Biochemist: What surface does the binder cover on our target, the HECT domain-containing protein from Dreissena polymorpha?

Structural biologist: It lies across a helix and neighbouring loops, where small and hydrophobic side chains sit among charged ones. The structures and binding outcomes here are all predictions, with no measured affinities behind them.

Biochemist: The target sequence is: MGKICQGIKVYPGLWTSVKESDINELYHSMRPTVPGVLSRIKYEFSDHSITLRCAEERIKEYLKIFIEDHIGDQGLPKLLQYWTASNILVVPTLHVSFTSQEGAERCPFVNSCIAQLNLSRMFVSCEEFVHEFKCYLNSREAQAFDSI

Our starting design, a 79-residue minibinder, is: SEDEDEAKVLLAFSRYFLNEYRFNLRLAGASKDAARKAAYYKKQFQENKQLLQKHFQEKPEAFTEDQKAEARSLLKALQ

The predicted pose of the binder on its target:
Amino acid sequence: MGKICQGIKVYPGLWTSVKESDINELYHSMRPTVPGVLSRIKYEFSDHSITLRCAEERIKEYLKIFIEDHIGDQGLPKLLQYWTASNILVVPTLHVSFTSQEGAERCPFVNSCIAQLNLSRMFVSCEEFVHEFKCYLNSREAQAFDSI
Amino acid sequence: SEDEDEAKVLLAFSRYFLNEYRFNLRLAGASKDAARKAAYYKKQFQENKQLLQKHFQEKPEAFTEDQKAEARSLLKALQ
């Protein structure tokens, strides 16, 4: 009742009322969710090496665990800001590619213009992957240096 | 190249599985869980060692000199 009357006051030439529930539904549809992010990931797997493919499948499992168990819905805006340069899920596809960088050079990096996250396949432990990715996301360099 | 990347993966995994085997083996007398893990990592190491041996024999140019030294050491382990 009162919201309809206020809508008429604000827009006297347009008799459109927007319910509070409609606004909430729009915000919910724009909020990233873990299933929404996971379903949009396209992995650029090696085609010709079972050894590389097995390593990459391991990293896919670690990334899934990281997103589900260590990021969650509340942490997705920060992850998406890094991955896509937007804190909401506005791309149809999230890309994951792989390298064989080791040691100090195995940090993740992004090309946010194409929503591509590059991960080293050289992790053999989920604990190391999760720890290093958390540290990377919290660093100023991850927040300041998106690939062009 | 994929051959060079495969060499890196095989070395890293063999190294990891051997280290985990040895760590758990030291604890196996006091822990059934460590004994179970030691058996698991030994199996993983031996399986990965076969792949490393094949790749090292077939594609030695994919390994740097330091990597060749590590491969020889890993291939001798647990003979």
């Amino acid at each position: 009742m009162g919201k309809i009357c206020q809508g008429i006051k604000v827009y006297p030439g347009l008799w459109t009322s927007v319910k509070e529930s409609d606004i909430n539904e729009l915000y919910h549809s724009m909020r990233p969710t873990v299933p929404g992010v996971l379903s949009r990931i396209k992995y650029e797997f090696s085609d010709h090496s079972i050894t590389l493919r097995c390593a990459e499948e391991r990293i896919k499992e670690y990334l899934k665990i990281f997103i589900e168990d260590h990021i969650g819905d509340q942490g997705l805006p920060k992850l998406l800001q890094y991955w896509t340069a937007s804190n909401i899920l506005v791309v149809p596809t999230l890309h994951v590619s792989f390298t064989s960088q080791e040691g100090a050079e195995r940090c993740p990096f992004v090309n946010s213009c194409i929503a591509q996250l590059n991960l080293s396949r050289m992790f053999v432990s989920c604990e190391e992957f999760v720890h290093e990715f958390k540290c990377y996301l919290n660093s100023r360099e991850a927040q300041a240096f998106d690939s062009i | 190249s994929e051959d060079e990347d495969e060499a890196k993966v095989l070395l890293a995994f063999s190294r990891y599985f051997l280290n985990e085997y040895r760590f758990n083996l030291r604890l196996a007398g006091a822990s059934k869980d460590a004994a179970r893990k030691a058996a698991y990592y030994k199996k993983q190491f031996q399986e990965n060692k076969q792949l490393l041996q094949k790749h090292f024999q077939e594609k030695p140019e994919a390994f740097t000199e330091d990597q060749k030294a590590e491969a020889r050491s890993l291939l001798k382990a647990l003979q």

Structural biologist: The binder's first helix makes the contacts. Its E2, D5, E6, V9 and L10 gather around the target's S49, T51, L52 and R121, while its K8, F13 and Y16 lie toward the target's M122 and V124. Each mutant is compared with the parent sequence, meaning the best design so far.

Biochemist: What happens with the binder replacement E to A at position 2?

Structural biologist: The modelled interaction is essentially unchanged, so the parent sequence stays. E2 rests against the target's L52, whereas alanine only grazes H48 and L52. That contact apparently contributes little.

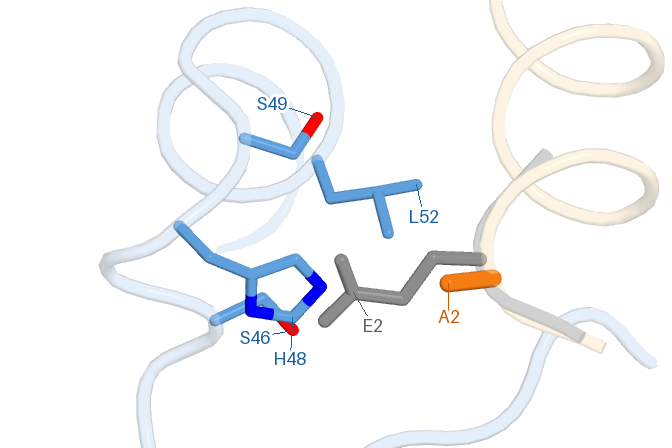
E to A at position 2 near the target's H48, S49 and L52, with the old side chain gray, the new one orange and target residues blue. These views use one predicted model apiece and draw its polar contacts as dashes; the description keeps to bonds found in a majority of the models.

Biochemist: And E to D at position 2?

Structural biologist: That is computed to be neutral, and we keep E2. Aspartate is a carbon shorter but retains both the charge and the contact with the target's L52.

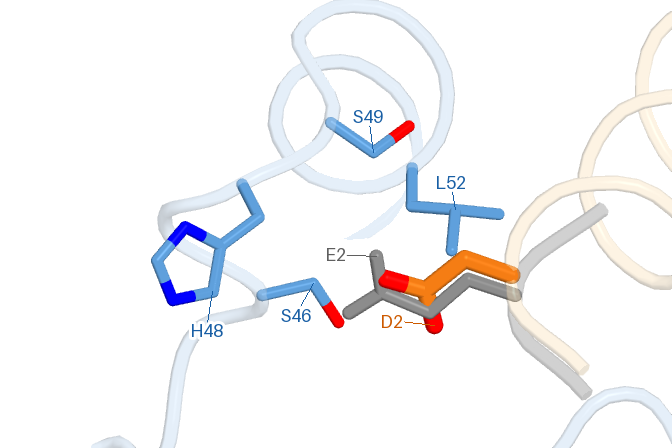
E to D at position 2, beside the target's H48, S49 and L52.

Biochemist: How about E to D at position 6 with V to I at position 9?

Structural biologist: The pair gives a predicted loss and is dropped. E6 hydrogen bonds to the target's S49 and T51; the shorter aspartate still touches T51 but bonds only to S49. Isoleucine keeps valine's neighbours, the target's T51, A55, R121 and M122, and the binder's K8 gains a hydrogen bond to the backbone of target S100. Reduced reach at 6 or extra bulk at 9 could be responsible.

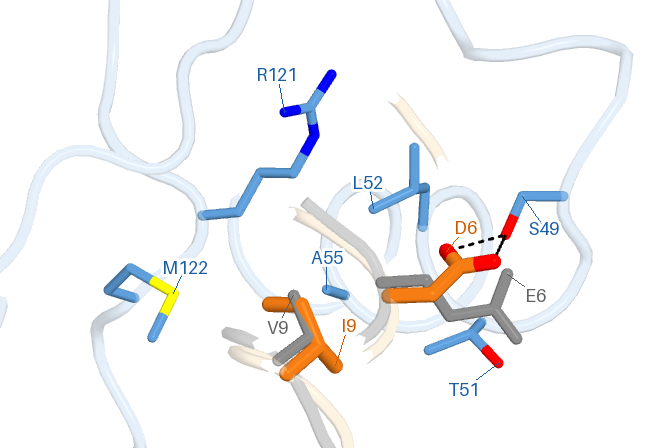
E to D at position 6 and V to I at position 9, with the target's S49, T51, A55 and M122.

Biochemist: What about D to L at position 5 plus V to Y at position 9?

Structural biologist: The modelled interaction gets much weaker, so neither is kept. The binder can no longer be placed reliably, which leaves no new contacts to read. Leucine cannot form D5's salt bridge with the target's R121, and tyrosine may be too big for V9's space between the target's helix and M122. Either could matter.

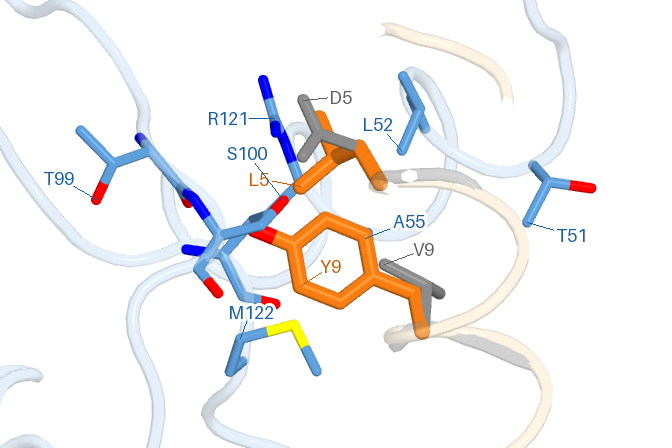
D to L at position 5 and V to Y at position 9, laid onto the earlier design's pose near the target's T51, L52, R121 and M122.

Biochemist: How does Y to Q at position 16 fare with E to G at position 61?

Structural biologist: This is a predicted gain, and both enter the parent sequence. Like tyrosine, glutamine lies against the target's V124, but its amide also hydrogen bonds to the backbone of M122. The binder's E2 and E6 settle against the target's S49, and E6 picks up L52 while losing its hydrogen bond to T51. Position 61, in a binder loop, has no lasting target contact either way. The new backbone bond is a plausible cause, though the two replacements aren't separated.

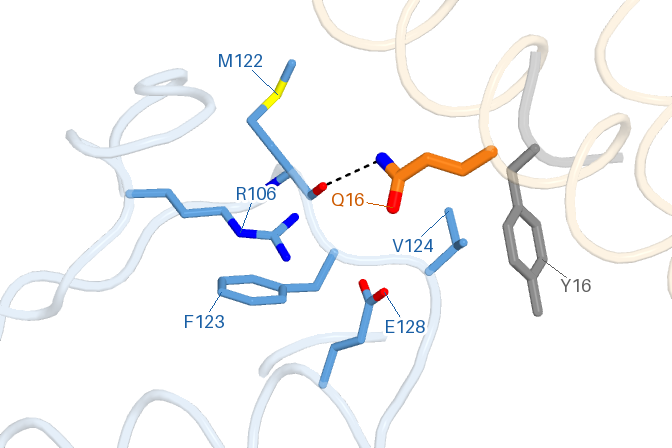
Y to Q at position 16, among the target's R106, M122, F123 and V124.

Biochemist: On this parent sequence, what does E to D at position 2 do?

Structural biologist: There is no appreciable predicted change, and E2 remains. Glutamate now lies against the target's H48 and S49, while aspartate touches L52 instead. These arrangements seem interchangeable.

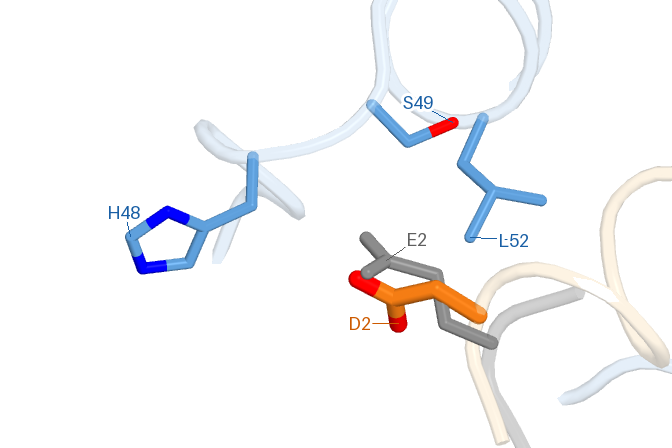
E to D at position 2, shown with the target's H48, S49 and L52.

Biochemist: And E to Q at position 6?

Structural biologist: It is computed to be unfavorable and is set aside. Glutamine keeps the hydrogen bond to the target's S49 and the contact with T51, but loses the close fit against S49 and L52. The binder's E2 also leaves S49. The side chains are similar in size, so I infer that the carboxylate helps seat this end of the helix.

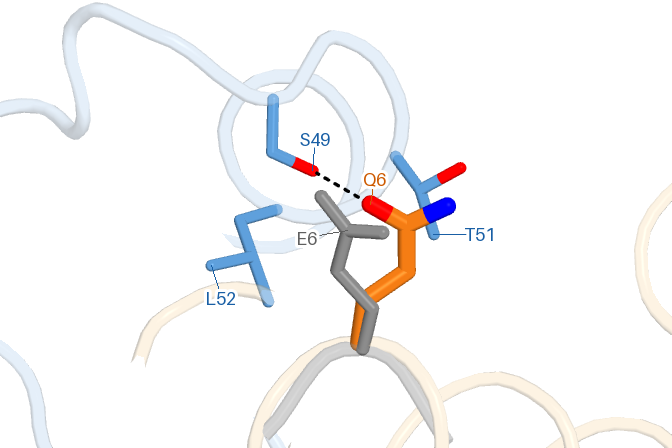
E to Q at position 6, next to the target's S49, T51 and L52.

Biochemist: What about E to L at position 6?

Structural biologist: That brings a large predicted loss, with no dependable binding position, so E6 stays. Leucine might seem a match for the target's L52, but its side chain cannot hydrogen bond to S49. Giving up that bond as well as the charge may explain why it fares worse than glutamine.

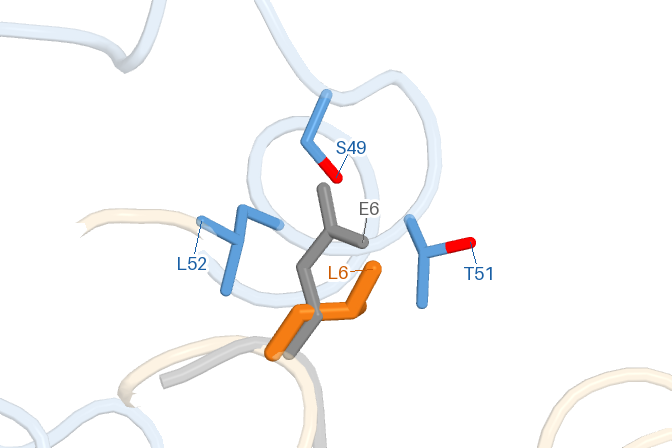
E to L at position 6, with the target's S49, T51 and L52.

Biochemist: What comes of R to E at position 15?

Structural biologist: The modelled interaction gets weaker, and arginine is retained. R15 forms a salt bridge with E102 in a target loop. Glutamate carries the same charge as that partner and makes no persistent contact, so the missing bridge is the likely cost.

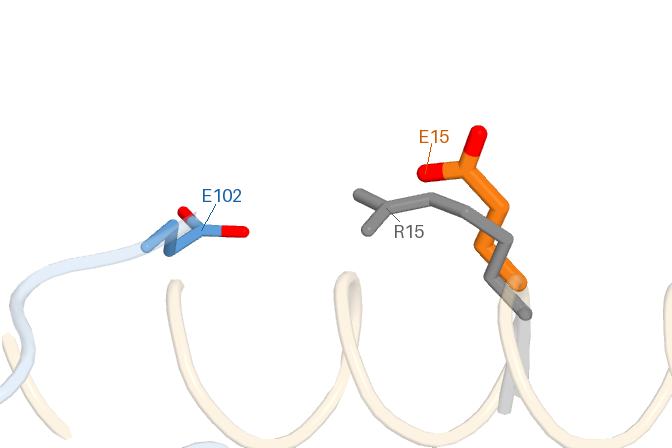
R to E at position 15, opposite the target's E102.

Biochemist: And R to N at position 15 together with K to F at position 37?

Structural biologist: This mutant is computed to be unfavorable and isn't carried forward. Asparagine loses the bridge to the target's E102, and phenylalanine loses K37's faint contact, from the second helix, with the target's E127. The binder's V9 and Q16 also let go of the target's M122, and F17 of V124. That fits a need for positive charge at 15, although position 37 may contribute.

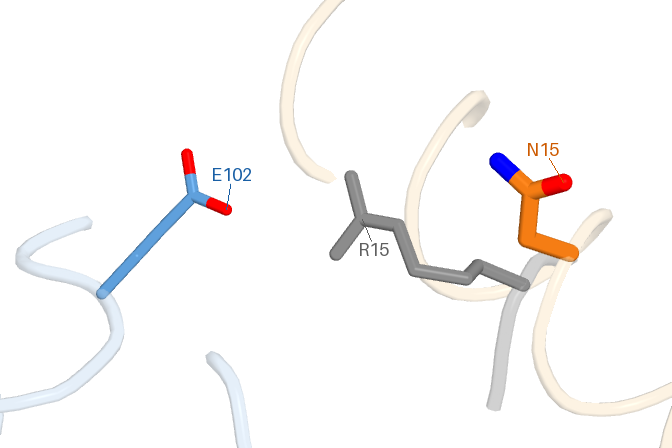
R to N at position 15, shown with the target's E102.

Biochemist: How does F to V at position 17 turn out?

Structural biologist: A predicted loss follows, so F17 stays. Valine still touches the target's V124, but the binder's F13 loses the target's A55 and M122, and E2 loses H48. The larger ring may hold the helix in a position that suits its other contacts.

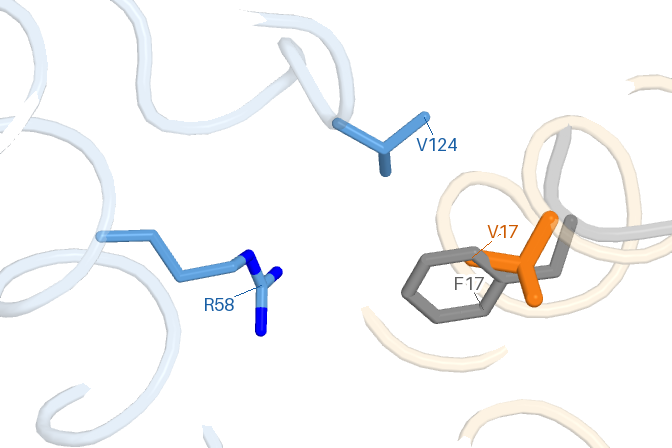
F to V at position 17, near the target's R58 and V124.

Biochemist: What about F to Y at position 13?

Structural biologist: It is computed to be favorable, and this mutant becomes the parent sequence. Tyrosine keeps the ring's contacts with the target's A55, M122 and V124, adds R58, and hydrogen bonds to the backbone of R121 and F123. A hydroxyl can both donate and accept hydrogen bonds, so it probably satisfies loop backbone groups that phenylalanine cannot, without sacrificing hydrophobic contact.

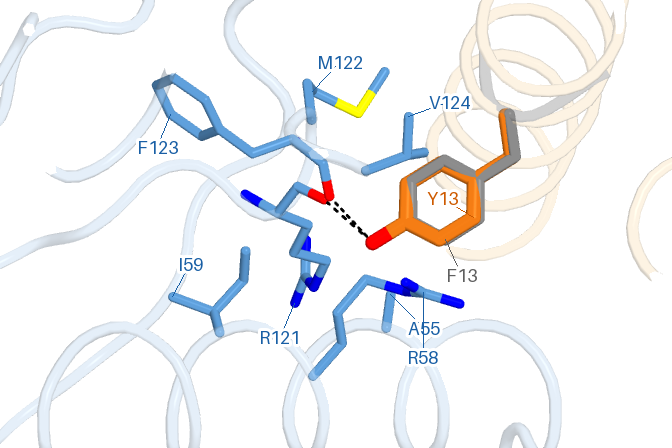
F to Y at position 13, among the target's A55, R58, R121, M122, F123 and V124.

Biochemist: Take E to L at position 2 with Y to E at position 41. What happens?

Structural biologist: The modelled interaction stays about level, and neither is adopted. Leucine keeps the target's H48 and trades S49 for L52, while the binder's E6 fits less closely against S49. Neither residue at position 41, in the second helix, engages the target consistently. Position 2 again looks tolerant.

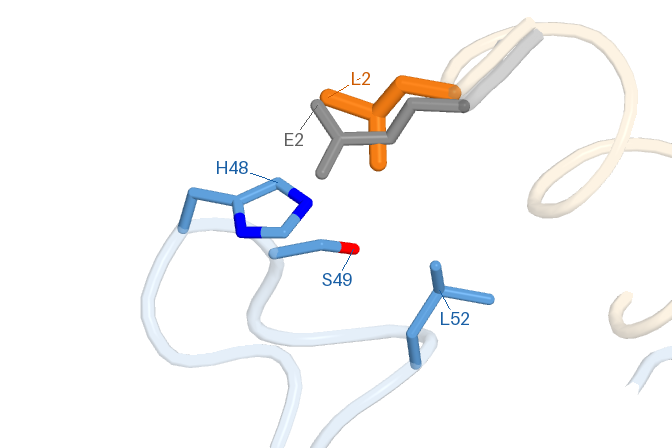
E to L at position 2, beside the target's H48, S49 and L52.

Biochemist: And E to M at position 6 with Y to M at position 13?

Structural biologist: Together they are computed to be strongly unfavorable and are discarded. No trustworthy arrangement of the complex emerges. Methionine can reproduce neither E6's hydrogen bond to the target's S49 nor Y13's ring and bonds to the loop backbone. Two anchors presumably go at once, and I can't apportion the effect.

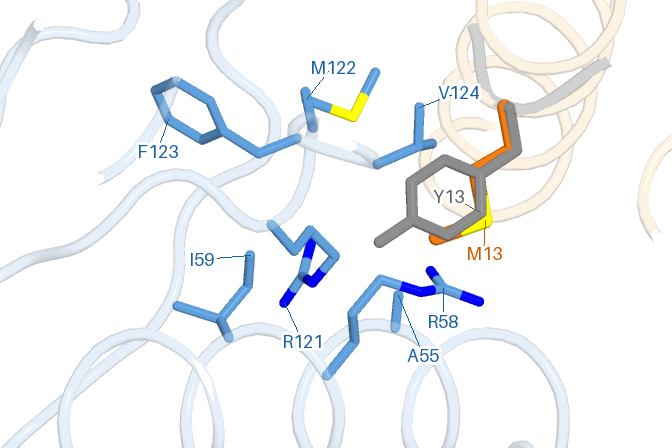
Y to M at position 13, with the target's A55, R58, M122, F123 and V124.

Biochemist: What does Q to Y at position 16 do alongside F to E at position 17?

Structural biologist: The modelled interaction gets weaker, so the parent sequence stands. Tyrosine touches the target's V124 but lacks glutamine's bond to the M122 backbone. Glutamate gives up F17's contact with V124 and merely brushes R58. The binder's V9, A12 and Y13 all lose the target's M122, although K8 gains it and V9 gains A55. The helix appears to shift, and either replacement could cause that.

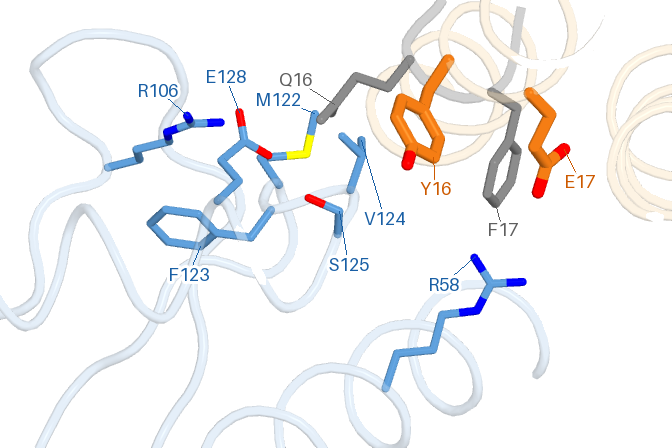
Q to Y at position 16 and F to E at position 17, near the target's R58, M122 and V124.

Biochemist: And F to N at position 17?

Structural biologist: The predicted loss is large, and phenylalanine is kept. Asparagine has no stable contact with the target, leaving V124 behind. The binder's V9, A12 and Y13 again lose the target's M122, while K8 gains it and Y13 hydrogen bonds to R58. With the valine result, this suggests a need for hydrophobic bulk. The contacts don't explain why it fares worse than the mutant containing glutamate here.

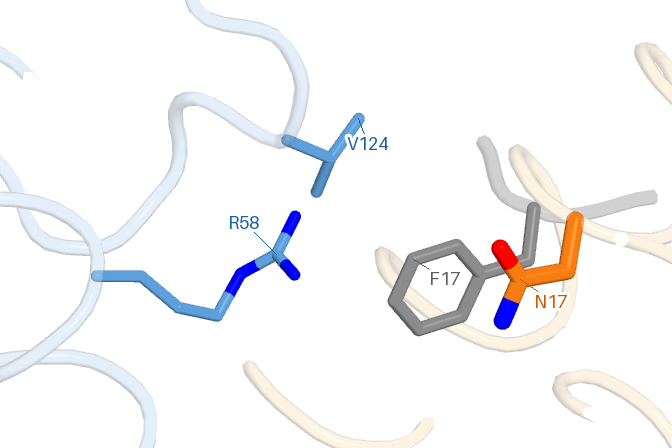
F to N at position 17, with the target's R58 and V124.

Biochemist: What happens with E to Q at position 20?

Structural biologist: The modelled interaction gets stronger, and Q20 joins the parent sequence. E20 sits close to the target's E128, negative against negative; glutamine hydrogen bonds to it instead. The binder's Y13 also gains contact with the target's R121, Q16 hydrogen bonds to R106, and K37 forms a salt bridge with E127, while D5 loses S100. Relieving the repulsion probably lets this region settle against the target.

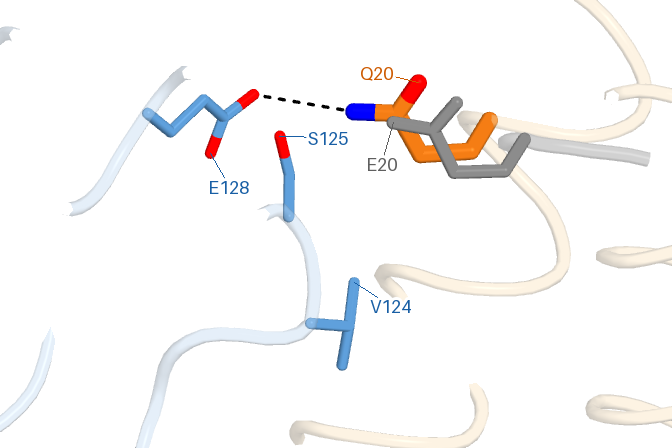
E to Q at position 20, near the target's V124, S125 and E128.

Biochemist: Which design comes out best overall?

Structural biologist: That one, with a large predicted gain over the start and a confidently modelled interface. It carries Y13, Q16, Q20 and G61, and reads: SEDEDEAKVLLAYSRQFLNQYRFNLRLAGASKDAARKAAYYKKQFQENKQLLQKHFQEKPGAFTEDQKAEARSLLKALQ

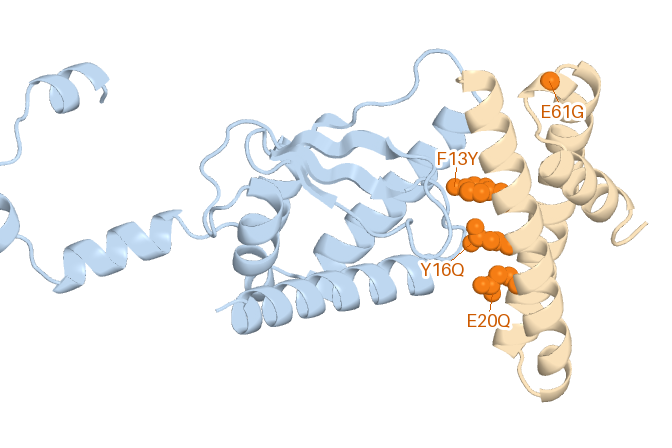
The final complex, with the target pale blue, the binder pale orange and side chains that differ from the start as orange spheres.

Biochemist: So what does this target want from a binder?

Structural biologist: The predictions favor a helix with hydrophobic contacts flanked by well-matched polar groups. Centrally, they favor tyrosine at binder position 13, with its ring against the target's M122 and V124 and its hydroxyl at the loop backbone, and a large hydrophobic side chain like phenylalanine at 17. Around these, they favor glutamate at 6 for the target's S49, arginine at 15 for E102, and a neutral amide at 20 for E128.

Glutamine at 16 and the original D5 and V9 also look preferable, though they change only in paired replacements. The binder's L10, K37 and Y40 support the final interface at the target's T51, E127 and R58, respectively, while position 2 tolerates varied side chains. The predictions argue against uncharged residues at 6, small or polar ones at 17, and acids facing the target's E102 or E128.